# Designing a minibinder for a PhoU domain-containing protein

The target is a PhoU domain-containing protein from a Candidatus Bathyarchaeota archaeon.

Target sequence: MTEELRKVLSEIQTSLCSVTVSMRRCIDNGLETNIDNMDHLGQSLIVLADRFRNQLKELKHTVLTITLIEAGVSIRGRVSKMKRRGVLSEDIVFFDEVYSFIKLIEDSIASGEYYKELVKIYRGKLSEDLHTRI

Starting binder: MKKKEELEKKKAKIEKELDRLFDKIEKLLKIIYKKGNGKSAQKEVIKDRKKVFKLFDELEEVEEELKEEEE

Folding the sequences together gives this model.
């Protein structure tokens, strides 16, 4: 792993850790009172992806960019829906699944086989389900 | 040597196609978000993801062949 790649992944991992901690709080403390906080978390993932897009492309890691955008878009899309119709119990399940997806990405960065794990996450059922539920 | 060079050319073509597909998928995902639920865009993302999966498999095969050709 190159020093440039290590630095990029470390910064992304730190941001993902902040997102997962905050997301867990939003889910556990009540989505209705945390809907704007959840939206900001979704936006932060998209901003993170945009910030590192070119570096990740040069490092042949564009799949990480796409998975971050997928998670962010999924969060913000569901927030928009909840703002229109109110919060339902199925929304809790949805955000638990997105939380698990982001957590898998975060953990893959820490692994010794991180790229192979990331590809598995992108090919996996959670990613597929998010695309059909947007 | 000639086989190694051919394999490296094949790898580069696969990587270039992956870049194109990822760029397209990124744009589709942002369209879906901004314009609401675009069922056509969602189907296109799913189709493009399957193409990415096939290219990942091809790339793994080429990389394995390159390991066998290197000293």
């Amino acid at each position: 792993m190159t020093e440039e790649l290590r630095k990029v992944l470390s910064e992304i991992q730190t941001s993902l850790c902040s997102v997962t901690v905050s997301m867990r709080r939003c889910i556990d403390n009540g989505l209705e009172t945390n809907i704007d906080n959840m939206d900001h978390l979704g936006q932060s993932l998209i901003v993170l992806a945009d910030r590192f897009r070119n570096q990740l492309k040069e490092l042949k890691h564009t799949v990480l960019t796409i998975t971050l955008i997928e998670a962010g878009v999924s969060i913000r899309g569901r927030v928009s829906k909840m703002k229109r119709r109110g919060v339902l119990s199925e929304d809790i399940v949805f955000f638990d699944e997105v939380y698990s997806f982001i957590k898998l990405i975060e953990d893959s960065i820490a692994s010794g086989e991180y790229y192979k794990e990331l590809v598995k996450i992108y090919r996996g059922k959670l990613s597929e389900d998010l695309h059909t539920r947007i | 040597m000639k086989k190694k060079e051919e394999l490296e050319k094949k790898k580069a073509k696969i990587e270039k196609e992956l870049d194109r597909l990822f760029d397209k998928i990124e744009k589709l995902l942002k369209i879906i978000y901004k314009k609401g639920n675009g069922k056509s865009a969602q189907k296109e993302v799913i189709k493009d993801r399957k193409k990415v999966f096939k290219l990942f498999d091809e790339l793994e095969e080429v990389e394995e062949e390159l390991k066998e050709e290197e000293e």

All structures and binding effects described here are computed predictions, not laboratory measurements.

## The loop and the contacts of both helices

Step 1. What does Leu18Ile+Gly36Pro do to the starting binder?

Prediction: The pair is expected to help, and this design becomes the template, the best so far and the base for further edits. Position 18, in the binder's first helix, makes no steady target contact with either side chain. In the loop, Pro36 just grazes target Ile134, where glycine had no lasting contact. Proline may stiffen the loop, but the contacts do not explain the gain.

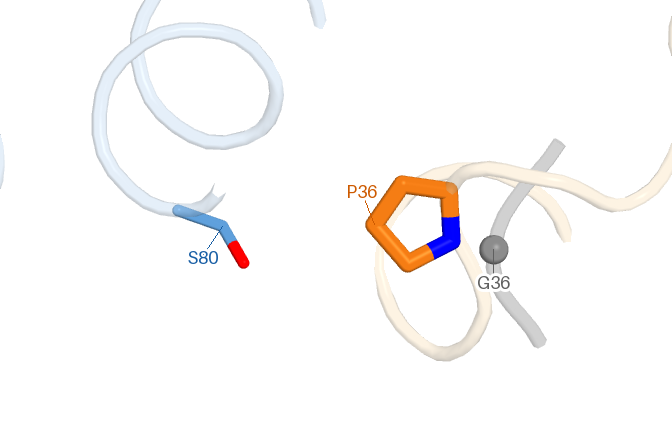
Gly36Pro near target Ser80, with the old side chain gray, the new one orange and target residues blue, as in all close-ups. Each close-up shows one of several predicted models, with close polar atoms joined by dashes; some don't hold up in repeat predictions, and the text doesn't count them.

Step 2. How does Arg49Lys+Phe53Asn fare in the second helix?

Prediction: It should be harmless but no improvement, so the template stays. Lys49 keeps arginine's salt bridge to target Glu70 and hydrogen bonding to Ser127, but loses His131. Phe53 lay against target Tyr122 and Arg123; Asn53 gives up Tyr122 and hydrogen-bonds to Arg123. The new polar contacts may offset the lost aromatic surface.

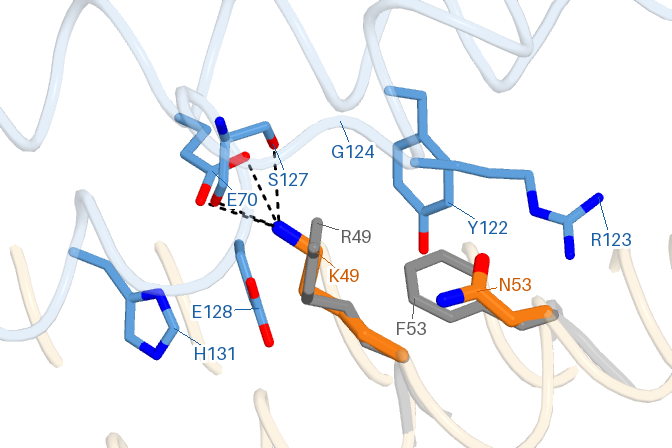
Arg49Lys+Phe53Asn with target Glu70, Tyr122, Arg123, Ser127 and His131.

Step 3. What about Phe22Leu+Glu26Ala+Arg49Lys+Phe53Asp?

Prediction: This set is predicted to be very harmful. Leu22 reaches the same target residues as phenylalanine (Thr62, Val63, Ile66 and Tyr122), though with a smaller side chain. Ala26 loses glutamate's salt bridge to target Arg53 and only brushes Ile66 and Ile69. Lys49 still pairs with target Glu70, and Asp53 pairs with Arg123, so thinner packing along the first helix is a plausible cause.

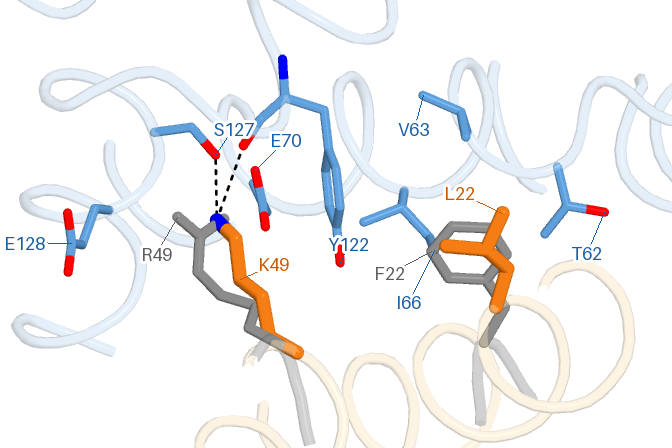
Arg49Lys and Phe22Leu with target Thr62, Val63, Ile66, Glu70, Tyr122 and Ser127.

Step 4. What follows from Tyr33Phe+Phe53Asn+Glu70Leu?

Prediction: These edits are expected to help, and all three enter the template. Tyr33, in the first helix, touched target Val73 and Arg76, hydrogen-bonding to the latter. Phe33 gives up that bond but also reaches target Gly42, Gln43, Ile46 and Gly72, suggesting that a ring without a hydroxyl settles better into this largely nonpolar patch. Asn53 again hydrogen-bonds to target Arg123, while binder position 70 stays off the interface. No edit can be credited alone.

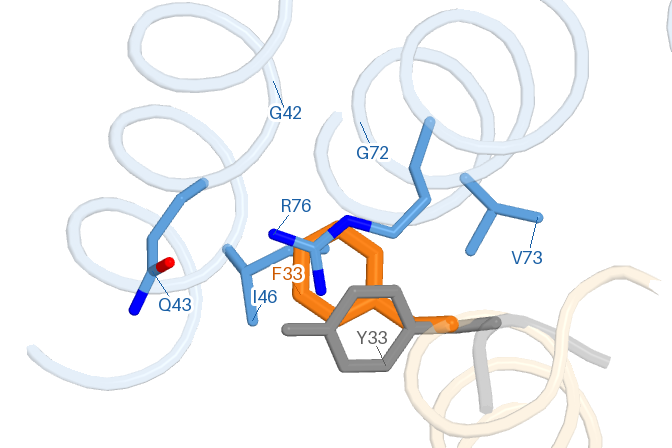
Tyr33Phe among target Gly42, Gln43, Ile46, Gly72, Val73 and Arg76.

Step 5. How does the second helix respond to Gln42Arg+Arg49Lys+Asn53Phe+Asp57Gln?

Prediction: The combination is expected to hurt badly. Arg42 loses glutamine's hydrogen bond to the backbone of target His131. Lys49 keeps the bridge to target Glu70 but covers less of the nearby surface. Phe53 trades hydrogen bonding to target Arg123 for packing, and neutral Gln57 loses the salt bridge to that same arginine. Removing both of these polar partners of Arg123 may be especially costly.

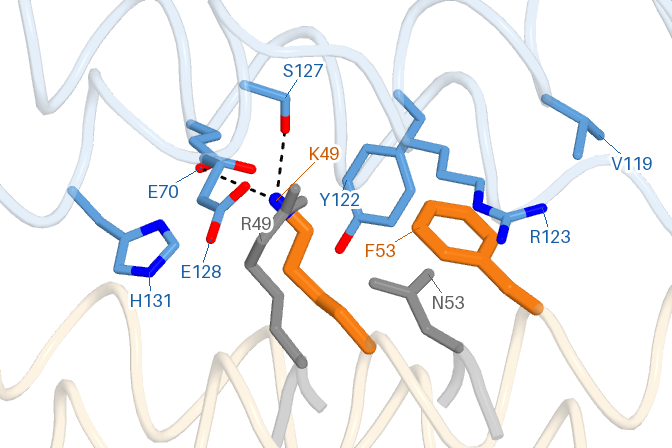
Arg49Lys and Asn53Phe with target Glu70, Tyr122, Arg123, Ser127 and His131.

## Around target Ile66 and Tyr122

Step 6. What is the effect of Asp19Asn+Ile25Gln in the first helix?

Prediction: The pair is predicted to be harmful. Asp19 had no steady contact in this template, and Asn19 only skims target Thr62. Gln25 keeps isoleucine's contact with target Ile66 and adds a hydrogen bond to Tyr122. Further along, however, binder Leu29 and Ile32 both lose target Val73, which may outweigh the new bond.

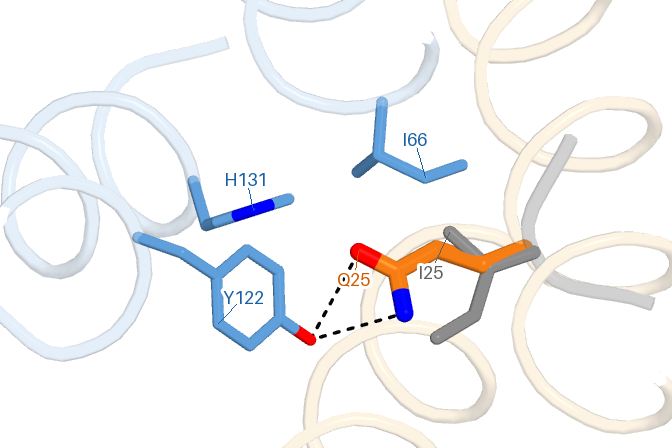
Ile25Gln with target Ile66, Tyr122 and His131.

Step 7. Does Glu26Ile+Ile32Val+Asn37Asp help or hurt?

Prediction: It is expected to hurt. Ile26 replaces a salt bridge to target Arg53 with packing against Arg53, Thr65 and Ile66, and removes a negative charge near target Asp50. The shorter Val32 scarcely reaches target Val73, and Asp37 in the loop loses asparagine's hydrogen bond to target Arg84. Those losses could mask any benefit at position 26.

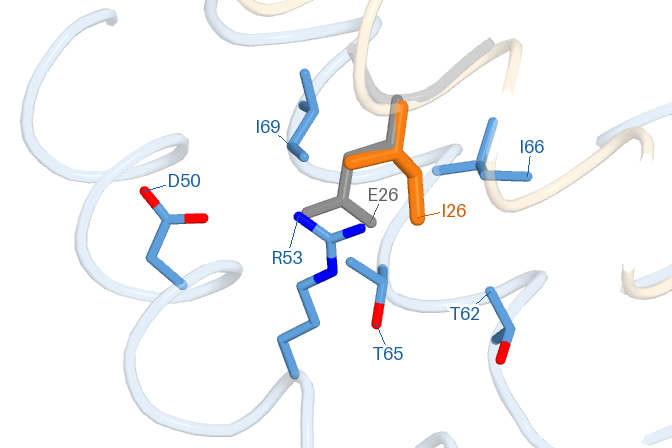
Glu26Ile with target Asp50, Arg53, Thr65, Ile66 and Ile69.

Step 8. What happens with Asn37Asp+Phe56Leu?

Prediction: A harmful change is expected. Asp37 again lacks the hydrogen bond to target Arg84, despite their opposite charges. In the second helix, Phe56 spanned target Val119, Tyr122 and Arg123, whereas Leu56 reaches only Arg123. Leucine is probably too small to cover this surface, though either edit could be responsible.

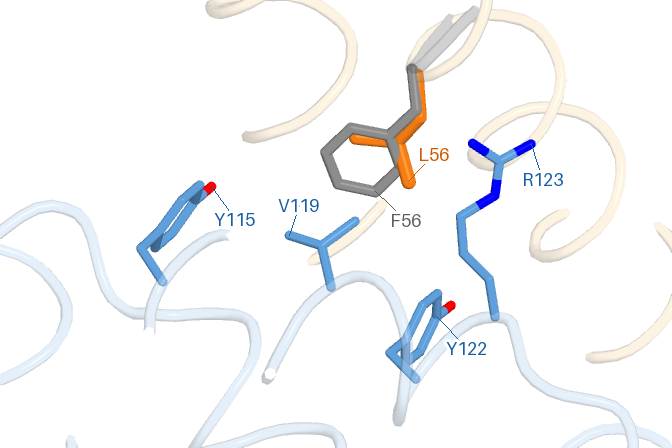
Phe56Leu with target Val119, Tyr122 and Arg123.

Step 9. What comes of Phe22Lys+Lys30Thr+Asn53Ser?

Prediction: This is predicted to be severely harmful. No reliable binding arrangement emerges, so only the old contacts can guide us. Lys22 brings a charge to the position that faced target Val63, Ile66 and Tyr122. Thr30 cannot make lysine's salt bridge to target Asp50, and Ser53 may be too short to hydrogen-bond to Arg123.

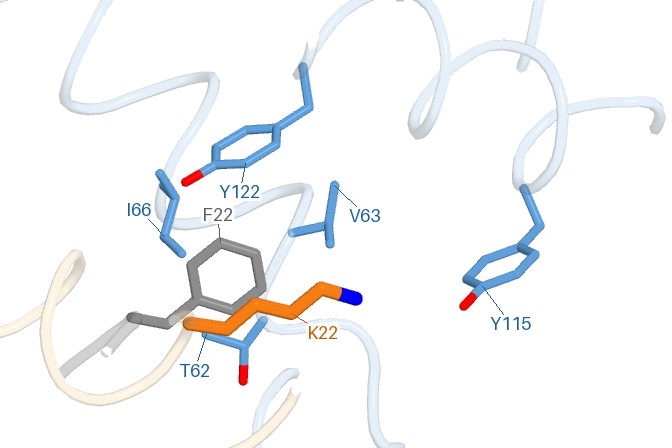
Phe22Lys with target Thr62, Val63, Ile66 and Tyr122.

Step 10. And Phe22Val+Leu29Ser+Asn37Ser+Gln42Trp?

Prediction: These edits should hurt greatly, and again the binder cannot be placed with confidence. Val22 shrinks the side chain facing target Ile66 and Tyr122, and Ser29 removes the leucine that lay across target Ile69, Glu70 and Val73. The other edits replace hydrogen-bond partners of target Arg84 and His131. Losing so much nonpolar surface is a likely cause.

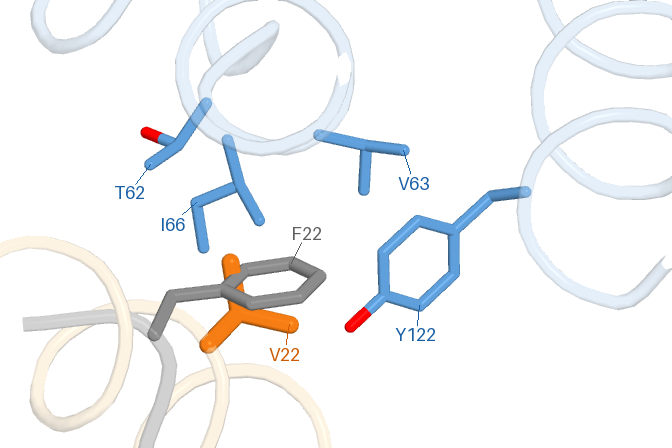
Phe22Val with target Thr62, Val63, Ile66 and Tyr122.

## Around target Arg53, Ile69 and Glu70

Step 11. How does the first helix take Glu26Lys+Leu29Phe?

Prediction: The pair is expected to be very harmful. Lys26 turns the attraction to target Arg53 into a meeting of like charges, and binder Lys30 loses its salt bridge to target Asp50. Phe29 touches target Glu70 and His131 but leaves Ile69 and Val73, suggesting that the ring does not fit where leucine did.

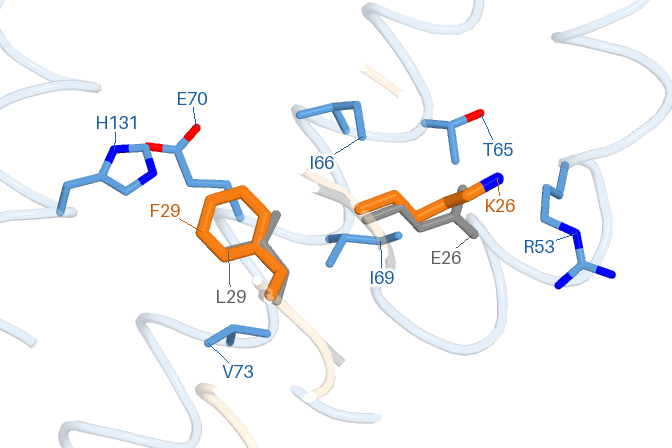
Leu29Phe and Glu26Lys with target Arg53, Ile66, Ile69, Glu70, Val73 and His131.

Step 12. What does Ile25Gln+Glu26Ile+Gly38Ala+Arg49Lys do?

Prediction: The set is predicted to be helpful and becomes the new template. Gln25 leaves target Ile66 and hydrogen-bonds to Tyr122. Ile26 lies across target Arg53, Thr65, Ile66 and Ile69, a surface that seems to suit a branched nonpolar side chain. Lys49 preserves arginine's links to target Glu70, Tyr122 and Ser127, while loop position 38 makes no steady contact.

Every edit here except Gly38Ala has already appeared in a design predicted to be worse, so the accompanying edits matter. Perhaps Ile26 covers target Ile66 as Gln25 turns away from it.

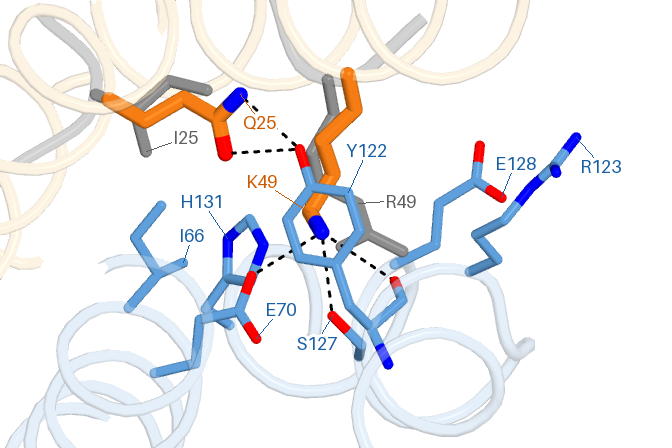
Arg49Lys and Ile25Gln with target Ile66, Glu70, Tyr122 and Ser127.

Step 13. What is the result of Ile26Thr+Phe33Ser+Pro36Trp?

Prediction: Expect it to hurt substantially. Of isoleucine's target partners, Thr26 retains only Arg53, and of phenylalanine's, Ser33 retains only Val73. Trp36 touches target Arg84 instead of Gly77. Small polar residues leave target Ile46 and Ile69 less covered, and the bulky loop residue apparently cannot compensate.

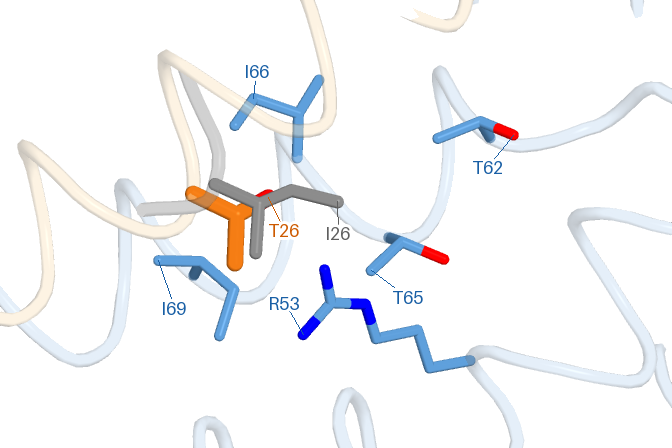
Ile26Thr with target Arg53, Thr65, Ile66 and Ile69.

Step 14. What does Phe22Ile+Ile26Leu+Val45Asp+Val52Lys bring?

Prediction: It is predicted to be highly harmful, and the binder shifts on the target. Ile22 leaves target Val63 and Tyr122 for Arg53 and Thr65, while Leu26 moves toward Asp50. In the second helix, Asp45 loses valine's contact with target His131, and Lys52 leaves Tyr122 to pair with Glu70. Putting charges at these formerly nonpolar positions may drive the shift, and the new salt bridge does not rescue the design.

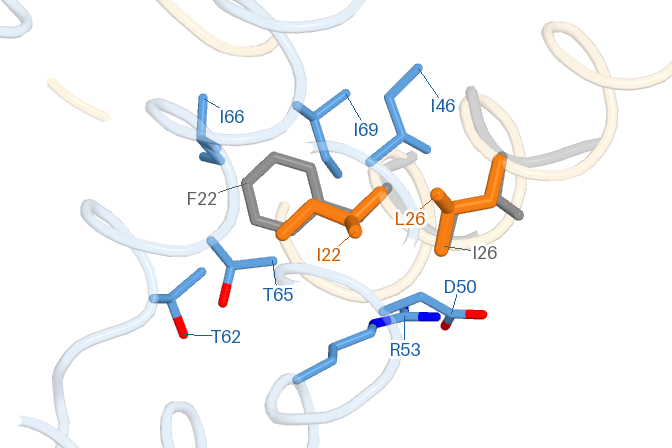
Phe22Ile and Ile26Leu with target Asp50, Arg53, Thr65, Ile66 and Ile69, the old binder laid onto the new pose.

## The target's C-terminal end and the helical faces

Step 15. How much does Asp19Asn+Gln42Lys matter?

Prediction: The pair is expected to be harmless, with no clear gain, and the template is kept. Position 19 has no steady target contact before or after. Gln42 only grazed target His131, Thr132 and Ile134, and Lys42 rests against Ile134. Both positions seem peripheral enough to tolerate these changes in charge.

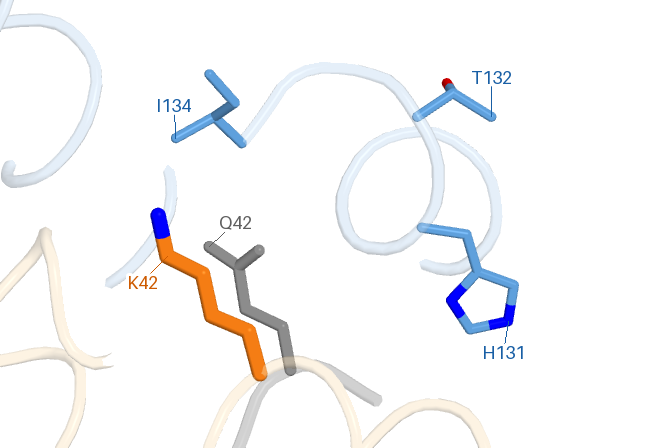
Gln42Lys with target His131, Thr132 and Ile134.

Step 16. What about Gln25Arg+Lys49Asn?

Prediction: This is expected to hurt severely, with no trustworthy model of the complex. Both old residues hydrogen-bonded to target Tyr122. Arg25 adds length and charge beside it, while short, neutral Asn49 cannot make lysine's salt bridge to target Glu70. Either change could disrupt this polar network.

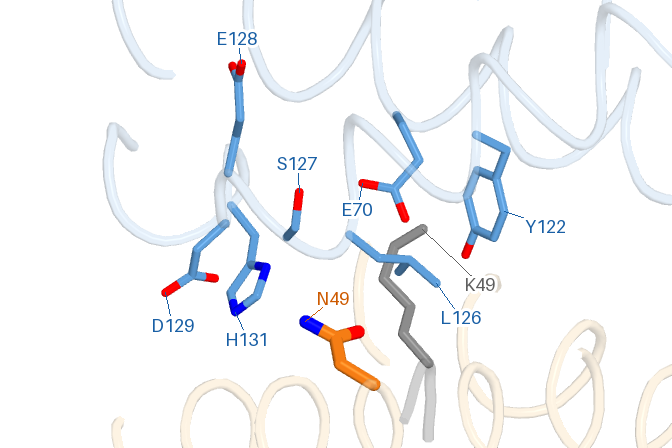
Lys49Asn with target Glu70, Tyr122, Ser127 and His131.

Step 17. How does Phe22Arg+Asp23Gln+Val52Met+Phe56Ile turn out?

Prediction: These edits are predicted to be harmful. Arg22 keeps target Thr62 and Ile66 but loses Val63 and Tyr122. Gln23 exchanges a salt bridge to target Lys57 for a hydrogen bond to Arg53. Met52 touches target Tyr122 as valine did, but Ile56 keeps only Val119. Taking both binder rings away from Tyr122 probably contributes.

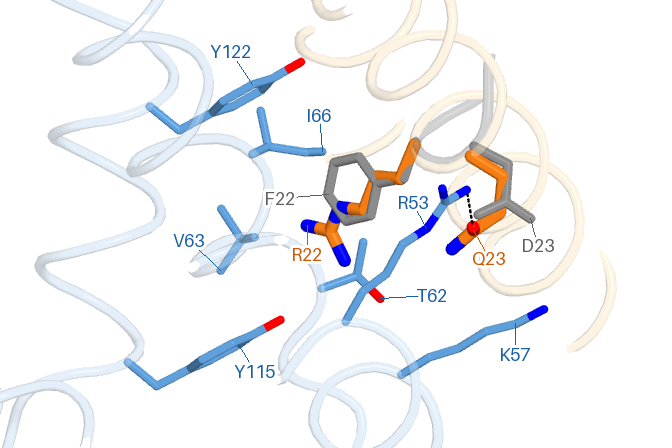
Phe22Arg and Asp23Gln with target Arg53, Lys57, Thr62, Val63, Ile66 and Tyr122.

Step 18. What does Phe22Tyr+Lys30Leu+Ile32Ala+Phe33Ala do?

Prediction: The set is expected to hurt. Tyr22 preserves phenylalanine's target contacts, so the trouble may lie further along the helix. Leu30 loses the salt bridge to target Asp50, and the two alanines make only glancing contact with the Val73 patch that their larger predecessors covered.

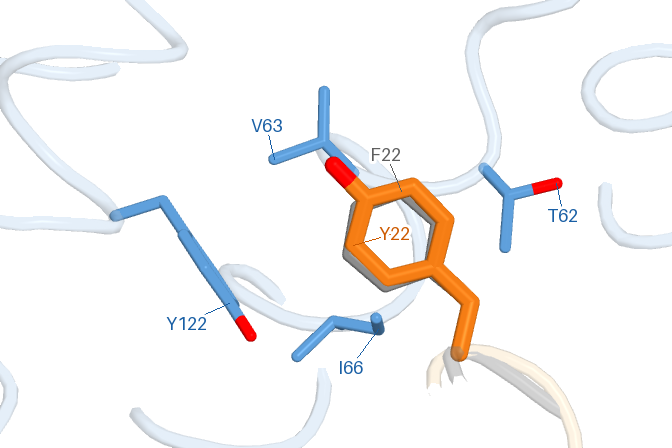
Phe22Tyr with target Thr62, Val63, Ile66 and Tyr122.

## What this target wants from a binder

The best design is the template from step 12, predicted to be a large improvement on the start, with a confidently modelled interface. It carries Leu18Ile+Ile25Gln+Glu26Ile+Tyr33Phe+Gly36Pro+Gly38Ala+Arg49Lys+Phe53Asn+Glu70Leu.

Final binder: MKKKEELEKKKAKIEKEIDRLFDKQIKLLKIIFKKPNAKSAQKEVIKDKKKVNKLFDELEEVEEELKEELE

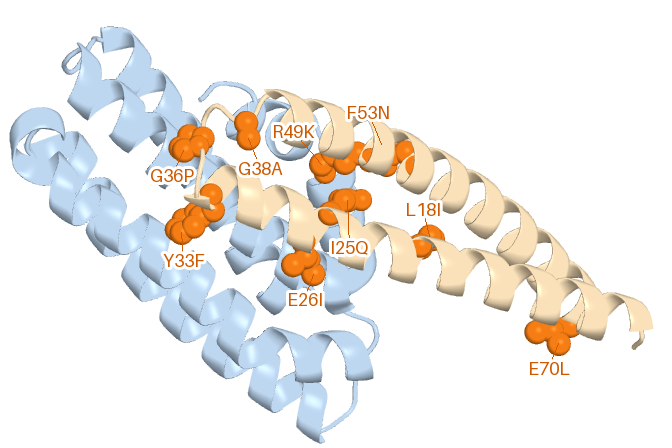
The whole final complex, with the target pale blue, the binder pale orange and side chains that differ from the start as orange spheres.

Because edits always came in groups, preferences at single positions are inferences. On the first helix, the predictions favor a nonpolar stripe: Phe22 against target Val63, Ile66 and Tyr122, Ile26 and Leu29 over target Ile69, and Ile32 and Phe33 around target Val73. On the second, they favor nonpolar Val45 at target His131, with Val52 and aromatic Phe56 at target Tyr122.

Around this packing, they favor matched polar partners. Position 49 appears to need a long, positive side chain, lysine or arginine, for target Glu70. Binder Asn53 and Asp57 engage target Arg123, binder Lys30 and Asp23 pair with target Asp50 and Lys57, and Gln25, alongside Ile26, hydrogen-bonds to target Tyr122. In the loop, they favor keeping Pro36 and Asn37.

The predictions argue against shrinking the binder's rings at 22, 33 and 56, putting charges at 22, 45 or 52, placing lysine at 26 beside target Arg53, and replacing Leu29 with serine or phenylalanine. A new hydrogen bond or salt bridge is not expected to be enough when the surrounding packing is lost.